User: The target is hydrogenase expression/formation protein HupG from Alphaproteobacteria.

Target sequence: MPSALVRALNERAHLPVVDETNIDAFLAPAAGEPDNAVLFFTGDPAQRPEADDVAVVLPELMQVFRGRLRGAVVRRATEDKLKARFNVVVMPSLVVTRRDQPVGVLGKIRDWSEYVEKISAWLSPDVPVMVSSGGPKVEITHAGKEIAR

Starting nanobody, numbered sequentially along the chain: QVQLVETGGGLVQAGGSLRLSCAASGRTISDLRVAWFRQAPGTEREFVALIYTMGFARYADSVKGRFVISRDNDKNMAYLQMNSLKSEDTAIYYCGADTFLRGLLNVGPEAFDYWGQGTQVTVSS

In silico complex, binder last:
């Protein structure tokens, strides 16, 4: 069961809940929507109380990046199916994407300034996408450096 | 620079309700989180409730389910609806606000830069 704070992201802040059946549709921007999204991998809030701290942070980030970033919560039951595709090693995590490709991951709870600084940098169209950890390896052929590895 | 003024305190019977208001001037609160703290004689100021800029709220365990914090950015106001009041809720209630300089999740009074002068709430049995 997700916590009340995690449920409020959908029920009160109106962030969609995504799973393996709809995540690609979510990540494909409609006309006028920004290319970048943030995916919240929550983990089990009962075992990882940090997820509630991230749930408080996420709506504030959506306000800071209004017009540049779309947000969604990953359904808890499907997180294990999706984590390798988005380079999630620890939960809770926020994954920033450009279209359907991850560009950066913030695991665990971080200082507010780190969220703002890292996400601002990752919204640049020049940032290379990350290599997926769970599928066939594909070498990144432009932009050079991987942020995490 | 923001000035905060609390109103709505008073004497109320146990089980009753009060609504506190925090009026801000000099600056909009639209980018501030707003909190209520309280202090009874001989005690330190204690966290009661907090509302973030996007409307998410946190509460002390002692008030969960009885108190509701809210904000109206257009009127530059925050509110604390206090229901099912108990004698242990008797205190001076303070409105505080800040810009997250000491962390978004810090609920200690040291995190808050702006304070009102307080309003007395007295719950009689």
């Amino acid at each position: 069961m997700p916590s009340a704070l995690v449920r409020a992201l959908n029920e009160r802040a109106h962030l969609p809940v995504v799973d393996e059946t709809n995540i690609d549709a979510f990540l494909a921007p409609a006309a006028g929507e920004p290319d970048n999204a943030v995916l919240f991998f929550t983990g089990d809030p009962a075992q990882r109380p940090e997820a509630d701290d991230v749930a408080v942070v996420l709506p504030e980030l959506m306000q800071v990046f209004r017009g540049r970033l779309r947000g969604a919560v990953v359904r808890r039951a499907t997180e294990d199916k999706l984590k390798a595709r988005f380079n999630v090693v620890v939960m809770p995590s926020l994954v920033v994407t450009r279209r359907d490709q991850p560009v950066g991951v913030l695991g665990k709870i971080r200082d507010w300034s780190e969220y703002v600084e890292k996400i601002s940098a990752w919204l640049s169209p020049d940032v290379p996408v990350m290599v997926s950890s769970g599928g066939p390896k594909v070498e990144i052929t432009h932009a050079g450096k991987e942020i995490a590895r | 620079q923001v000035q905060l003024v609390e109103t709505g305190g008073g004497l109320v019977q146990a089980g009753g309700s009060l609504r506190l208001s925090c009026a801000a001037s000099g600056r909009t609160i639209s980018d501030l989180r707003v909190a209520w703290f309280r202090q009874a004689p001989g005690t330190e100021r204690e966290f009661v409730a907090l509302i973030y800029t996007m409307g998410f709220a946190r509460y002390a365990d002692s008030v969960k389910g009885r108190f509701v914090i809210s904000r109206d950015n257009d009127k530059n106001m925050a509110y604390l609806q206090m229901n099912s009041l108990k004698s242990e809720d008797t205190a001076i209630y303070y409105c505080g606000a800040d810009t997250f300089l000491r962390g978004l999740l810090n609920v200690g009074p040291e995190a808050f830069d702006y304070w009102g002068q307080g309003t007395q709430v007295t719950v009689s049995s």

Every structure and binding outcome here is a computed prediction, not a measurement.

Does G55D/L104F strengthen the nanobody's binding to HupG?

Advisor: No, predicted binding gets weaker. The candidate adds an acid to CDR2 and an aromatic ring to CDR3. Neither it nor the starting nanobody docks convincingly, so contacts cannot explain the decline. The starting sequence remains the baseline.

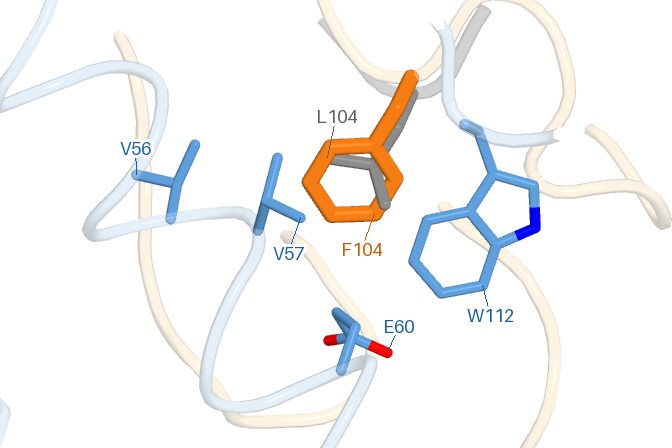
Binder replacement L104F near target V56, V57, E60 and W112, with the old side chain gray, the new one orange and target residues blue. These views use one predicted model apiece and draw its polar contacts as dashes; a bond that most other predictions lack is treated as absent in the text.

User: How would S30T/L101R change engagement with the target?

Advisor: It strengthens predicted engagement, and this candidate becomes the baseline. The nanobody now takes up a recognizable position on HupG. Yet neither T30 in CDR1 nor R101 in CDR3 touches the target consistently, so direct contacts do not account for the gain.

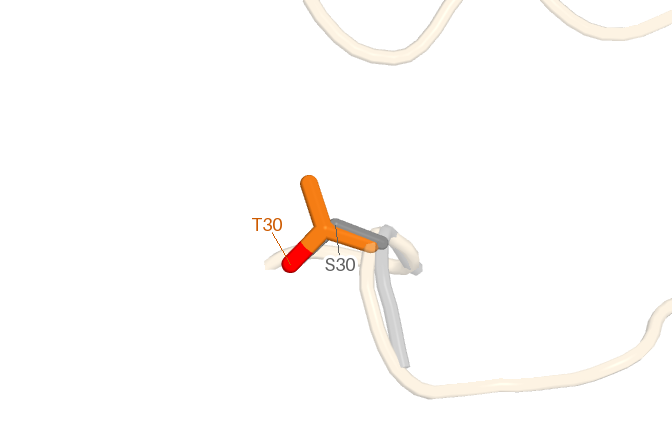
Binder replacement S30T, with no target residue close enough to draw.

User: Is T53P/F100S likely to strengthen binding?

Advisor: Yes, likely, and both replacements carry forward. In CDR2, T53 hydrogen-bonds to target E60, including through the backbone, whereas P53 simply rests against it. In CDR3, F100 leans on target W112, while S100 has no lasting partner. Target V56 also loses binder L104 and L105 and gains binder F56. With so much lost, the contacts alone do not explain the improvement; proline may stiffen CDR2 in a useful shape.

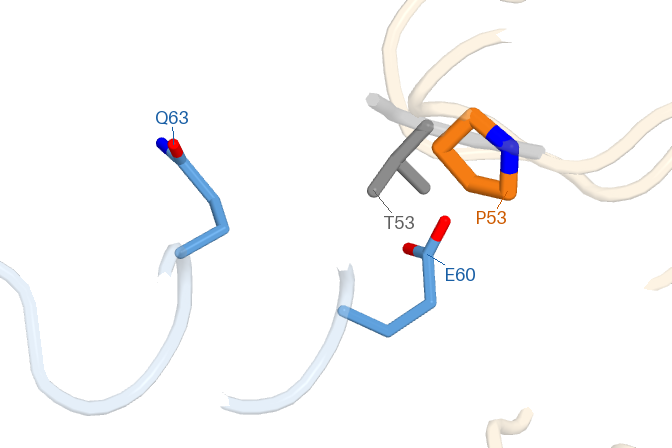
Binder replacement T53P beside target E60 and Q63.

User: Does A57T/G103H improve binding?

Advisor: Yes, predicted binding strengthens, making this the new baseline. Binder position 57 in CDR2 only grazes target L5 as either alanine or threonine, and position 103 in CDR3 makes no persistent contact before or after. Binder F56 also loses target R12. Any benefit may be indirect, perhaps through loop shape.

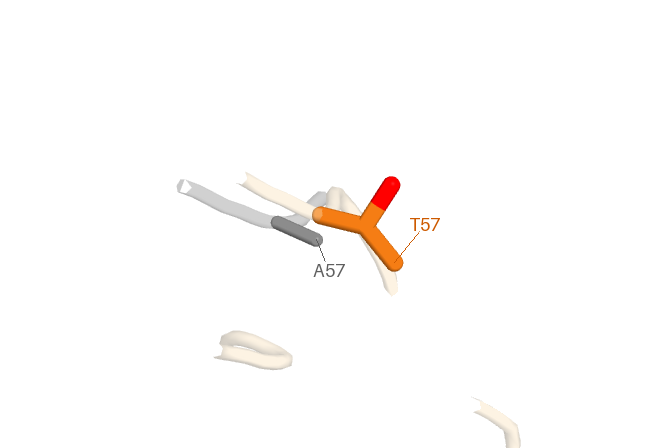
Binder replacement A57T, with no target residue within drawing range.

User: What would Y52N/L104R do to engagement?

Advisor: It sharply weakens predicted engagement, and the candidate has no reliable placement. In the baseline, Y52 in CDR2 covers target V56, and L104 in CDR3 lies against target E60 and W112. Asparagine offers much less surface to the valine. Arginine could in principle pair with the glutamate, but may fit poorly where a compact leucine sits. Either replacement could be responsible, and neither is kept.

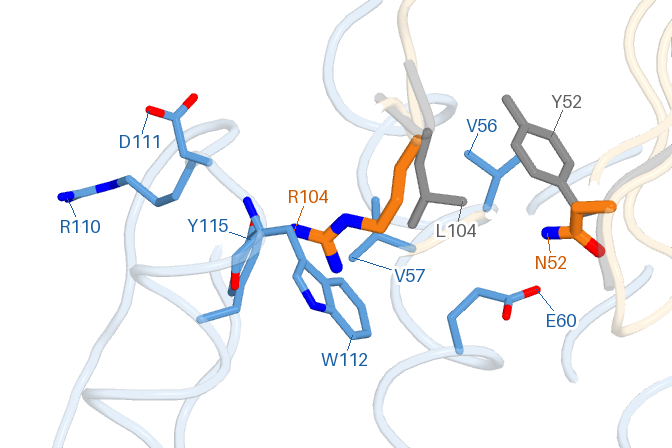
Binder replacements L104R and Y52N, laid onto the baseline pose, near target V56, V57, E60 and W112.

User: Is F56G/L105R likely to help binding?

Advisor: No, it probably weakens it greatly, so the baseline stays. Binder F56 in CDR2 nestles among target A8, L9, A13 and P59, while L105 in CDR3 meets target D53, V56, V57 and I109. Both patches are mostly nonpolar. Glycine removes the ring from one and arginine brings a charge into the other, which plausibly explains why the candidate no longer docks convincingly.

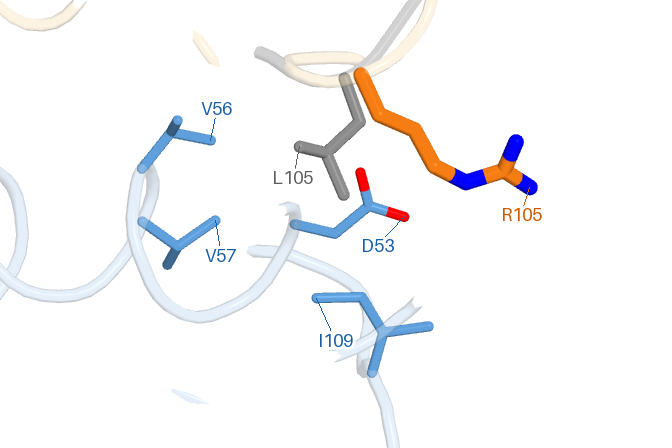
Binder replacement L105R, laid onto the baseline pose, beside target D53, V56, V57 and I109.

User: Does Y52E/T57I strengthen binding?

Advisor: No, predicted binding gets much weaker, and the pose becomes uncertain. Binder T57 only brushes target L5, whereas Y52 sits against target V56. Trading that aromatic ring for a charge near a valine seems the likelier cause, though isoleucine could contribute. The baseline is unchanged.

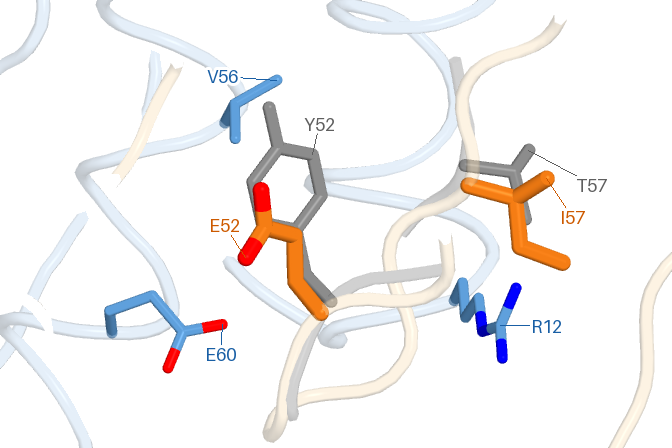
Binder replacements Y52E and T57I with target R12, V56 and E60.

User: How would P53E/L104F affect engagement?

Advisor: Predicted engagement falls steeply, with no dependable docking, and both replacements are dropped. Binder P53 rests against target E60, so a glutamate there could bring like charges together while loosening the loop. Phenylalanine may also crowd the space that L104 occupies beside target E60 and W112.

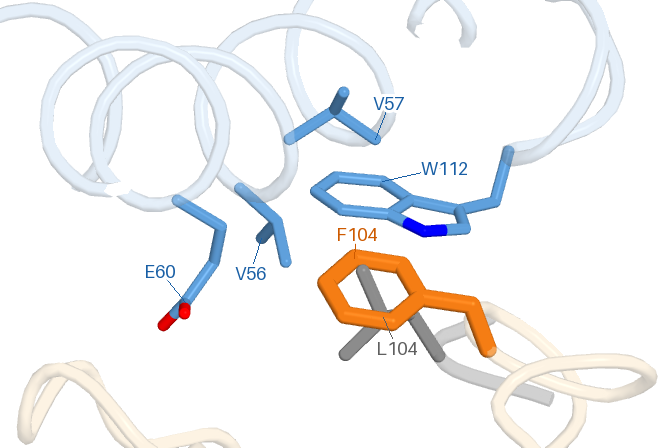
Binder replacement L104F among target V56, V57, E60 and W112.

User: Is F56L/L104F likely to tighten binding?

Advisor: No, it probably weakens it, although this candidate still docks. Binder L56 keeps target A8 and P59 and picks up L5, but loses the L9 and A13 that F56 reaches. Binder F104 keeps target E60 but loses W112. Preserving hydrophobic character may be enough to hold the pose, while the original shapes seem to fit better. The baseline stands.

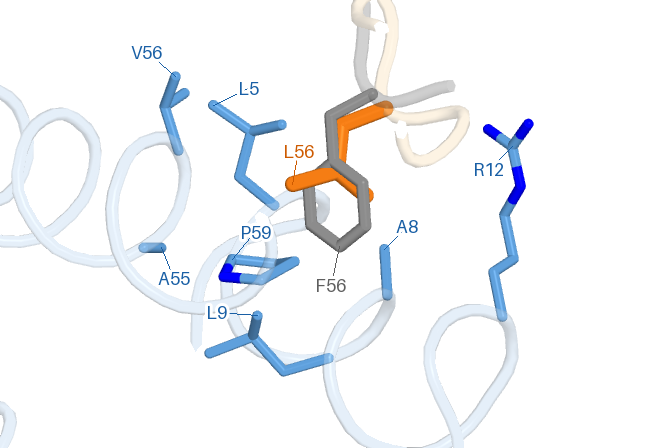
Binder replacement F56L near target L5, A8, L9, R12 and P59.

User: Does F56E/R58Q/R101H make binding stronger?

Advisor: No, predicted binding gets far weaker, and no clear pose remains. In the current baseline, R58 in CDR2 forms a salt bridge with target D53 and touches target V56. Binder R101 now bridges to target E60 and lies against W112. Glutamine and the mostly neutral histidine are poor substitutes in those charge pairs, and E56 puts an acid where F56 meets a nonpolar patch. Any of these could hurt, and none carries forward.

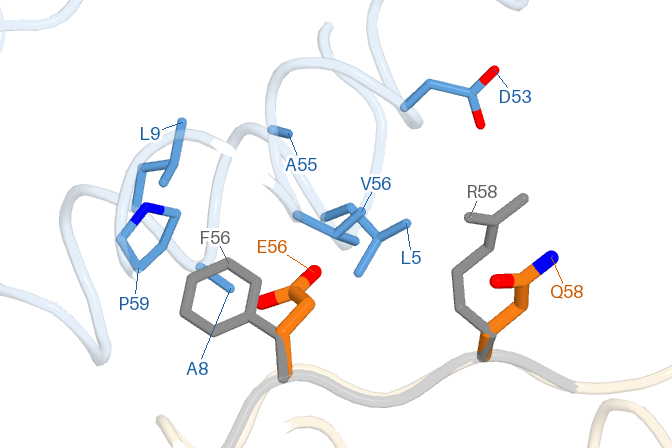
Binder replacements F56E and R58Q, laid onto the baseline pose, near target A8, L9, D53, V56 and P59.

User: How would G55E/F56R/R58D change engagement?

Advisor: It greatly weakens predicted engagement, leaving the placement unresolved and the baseline as it is. Binder G55 just skims target R12, so a glutamate might find a partner there. However, R56 puts a charge in the phenylalanine's hydrophobic site, and D58 turns an attraction to target D53 into a likely repulsion.

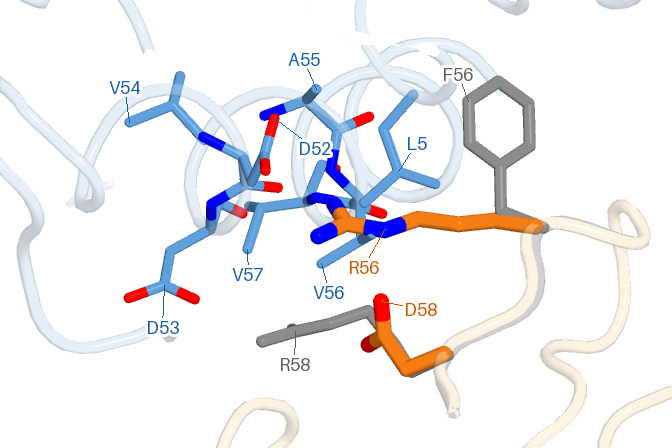
Binder replacements F56R and R58D, laid onto the baseline pose, near target L5, D52, D53 and V56.

User: Is Y52D/R58H likely to improve binding?

Advisor: No, it probably weakens it severely, and the candidate is set aside. Binder Y52 and R58 both touch target V56, and R58 also pairs with target D53. The candidate finds no settled position, perhaps because aspartate cannot cover the valine as tyrosine does, and histidine lacks arginine's reach and dependable charge.

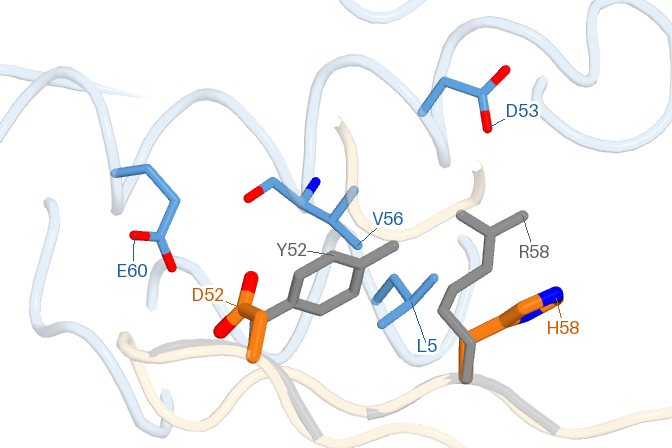
Binder replacements R58H and Y52D, laid onto the baseline pose, near target L5, D53, V56 and E60.

User: Does T30S/M54L/D98G strengthen binding?

Advisor: Yes, predicted binding strengthens, and this becomes the baseline. Binder position 30 returns to serine, and neither it nor position 98 in CDR3 holds a contact before or after. The visible change is in CDR2. M54 lies along target P59, E60 and Q63, with a backbone hydrogen bond to E60, whereas L54 sits against target R12, A13 and P59.

Nearby, binder F56 gives up target L9 and A13, and binder P53 leaves E60. Binder R58 gains contact with target D52, including a hydrogen bond to its backbone, and binder R101 gains a hydrogen bond to target Q63. Leucine may let the interface settle with both arginines better anchored, but the gain belongs to the three replacements together.

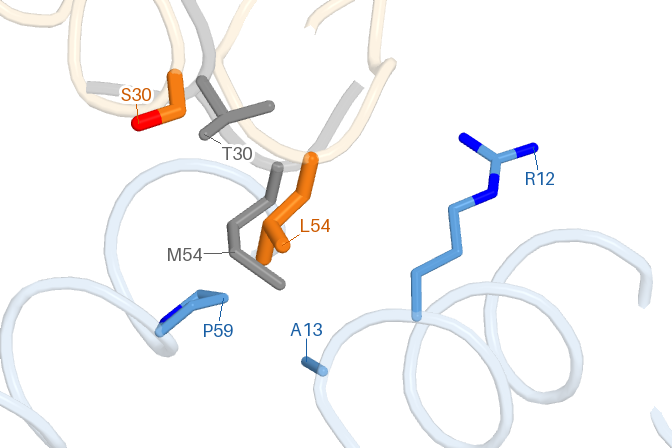
Binder replacements M54L and T30S, with the old binder laid onto the new pose, and target R12, A13 and P59.

User: How would Y52K/L105D alter engagement?

Advisor: It weakens predicted engagement drastically, and the docking becomes unreliable. Binder Y52 and L105 both cover target V56, with L105 also reaching target D53, V57 and I109. Burying charges on this largely greasy surface is probably costly, and D105 may also repel target D53. The baseline holds.

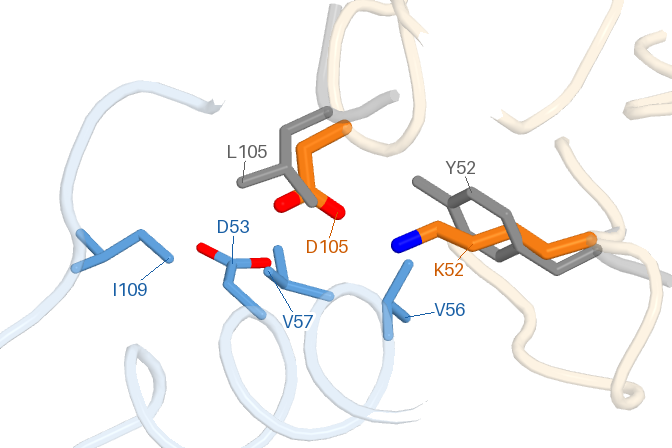
Binder replacements L105D and Y52K, laid onto the baseline pose, near target D53, V56, V57 and I109.

User: Is L54R/F56V likely to strengthen binding?

Advisor: No, it probably weakens it a great deal, and neither replacement is retained. Binder L54 lies against target R12, A13 and P59, so arginine there would face another positive charge. Binder F56 now spans target A8 and V56, a gap that valine may be too short to fill. The candidate has no trustworthy pose to distinguish these explanations.

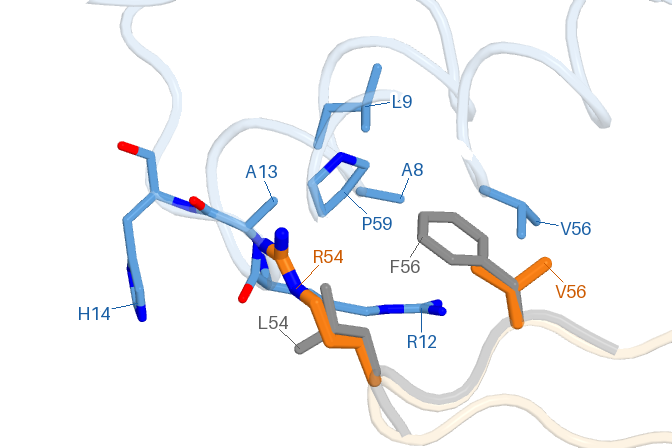
Binder replacements F56V and L54R, laid onto the baseline pose, near target A8, R12, A13, V56 and P59.

User: Does R101I/L105H improve binding?

Advisor: No, predicted binding gets much weaker, with no convincing placement, so the baseline stays. Binder R101 forms a salt bridge with target E60, hydrogen-bonds to Q63 and rests against V64 and W112. Isoleucine can make neither polar interaction. At binder position 105, histidine puts a polar ring where leucine meets target D53, V56, V57 and I109, probably a poorer match.

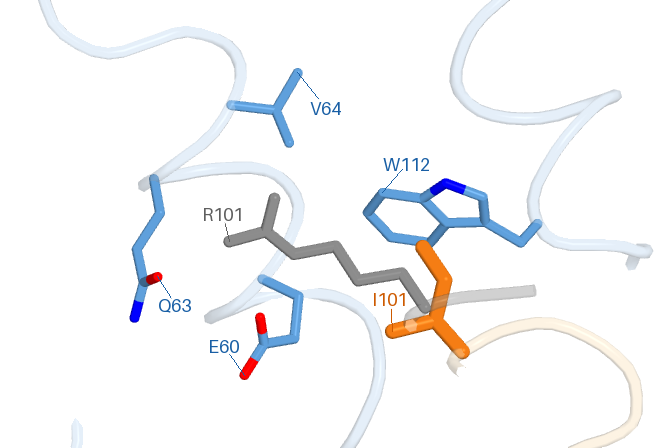
Binder replacement R101I, laid onto the baseline pose, beside target E60, Q63, V64 and W112.

User: Which design comes out best, and what does this target want from a binder?

Advisor: The best is the baseline established by T30S/M54L/D98G. Relative to the start it carries T53P/M54L/A57T/D98G/F100S/L101R/G103H, has far better predicted binding and forms a confidently modelled interface.

Final sequence: QVQLVETGGGLVQAGGSLRLSCAASGRTISDLRVAWFRQAPGTEREFVALIYPLGFTRYADSVKGRFVISRDNDKNMAYLQMNSLKSEDTAIYYCGAGTSRRHLLNVGPEAFDYWGQGTQVTVSS

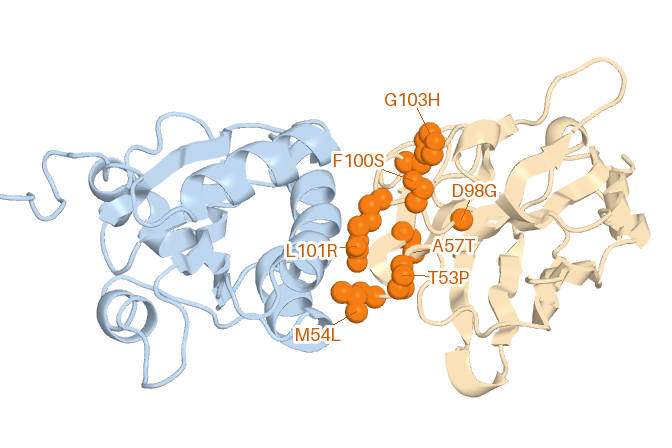
The final complex, with the target pale blue, the binder pale orange and side chains that differ from the start as orange spheres.

The predictions favor a hydrophobic center built from CDR2 and CDR3 around target V56. In CDR2, aromatic Y52 covers that valine, F56 spans it and target A8, and L54 meets target R12, A13 and P59. In CDR3, leucine suits both position 104, against target V57, E60 and W112, and position 105, against target D53, V56, V57 and I109.

They also favor long, positive side chains at the acidic edges: binder R58 for target D53 and the backbone of D52, and binder R101 for target E60 and Q63.

What they disfavor is charged or polar residues in the hydrophobic center, a smaller side chain at binder 56, phenylalanine at 104, an acid at 53, and the loss of either arginine. Every candidate combines replacements, so these preferences are inferred from combinations and their contacts, not established for any single residue.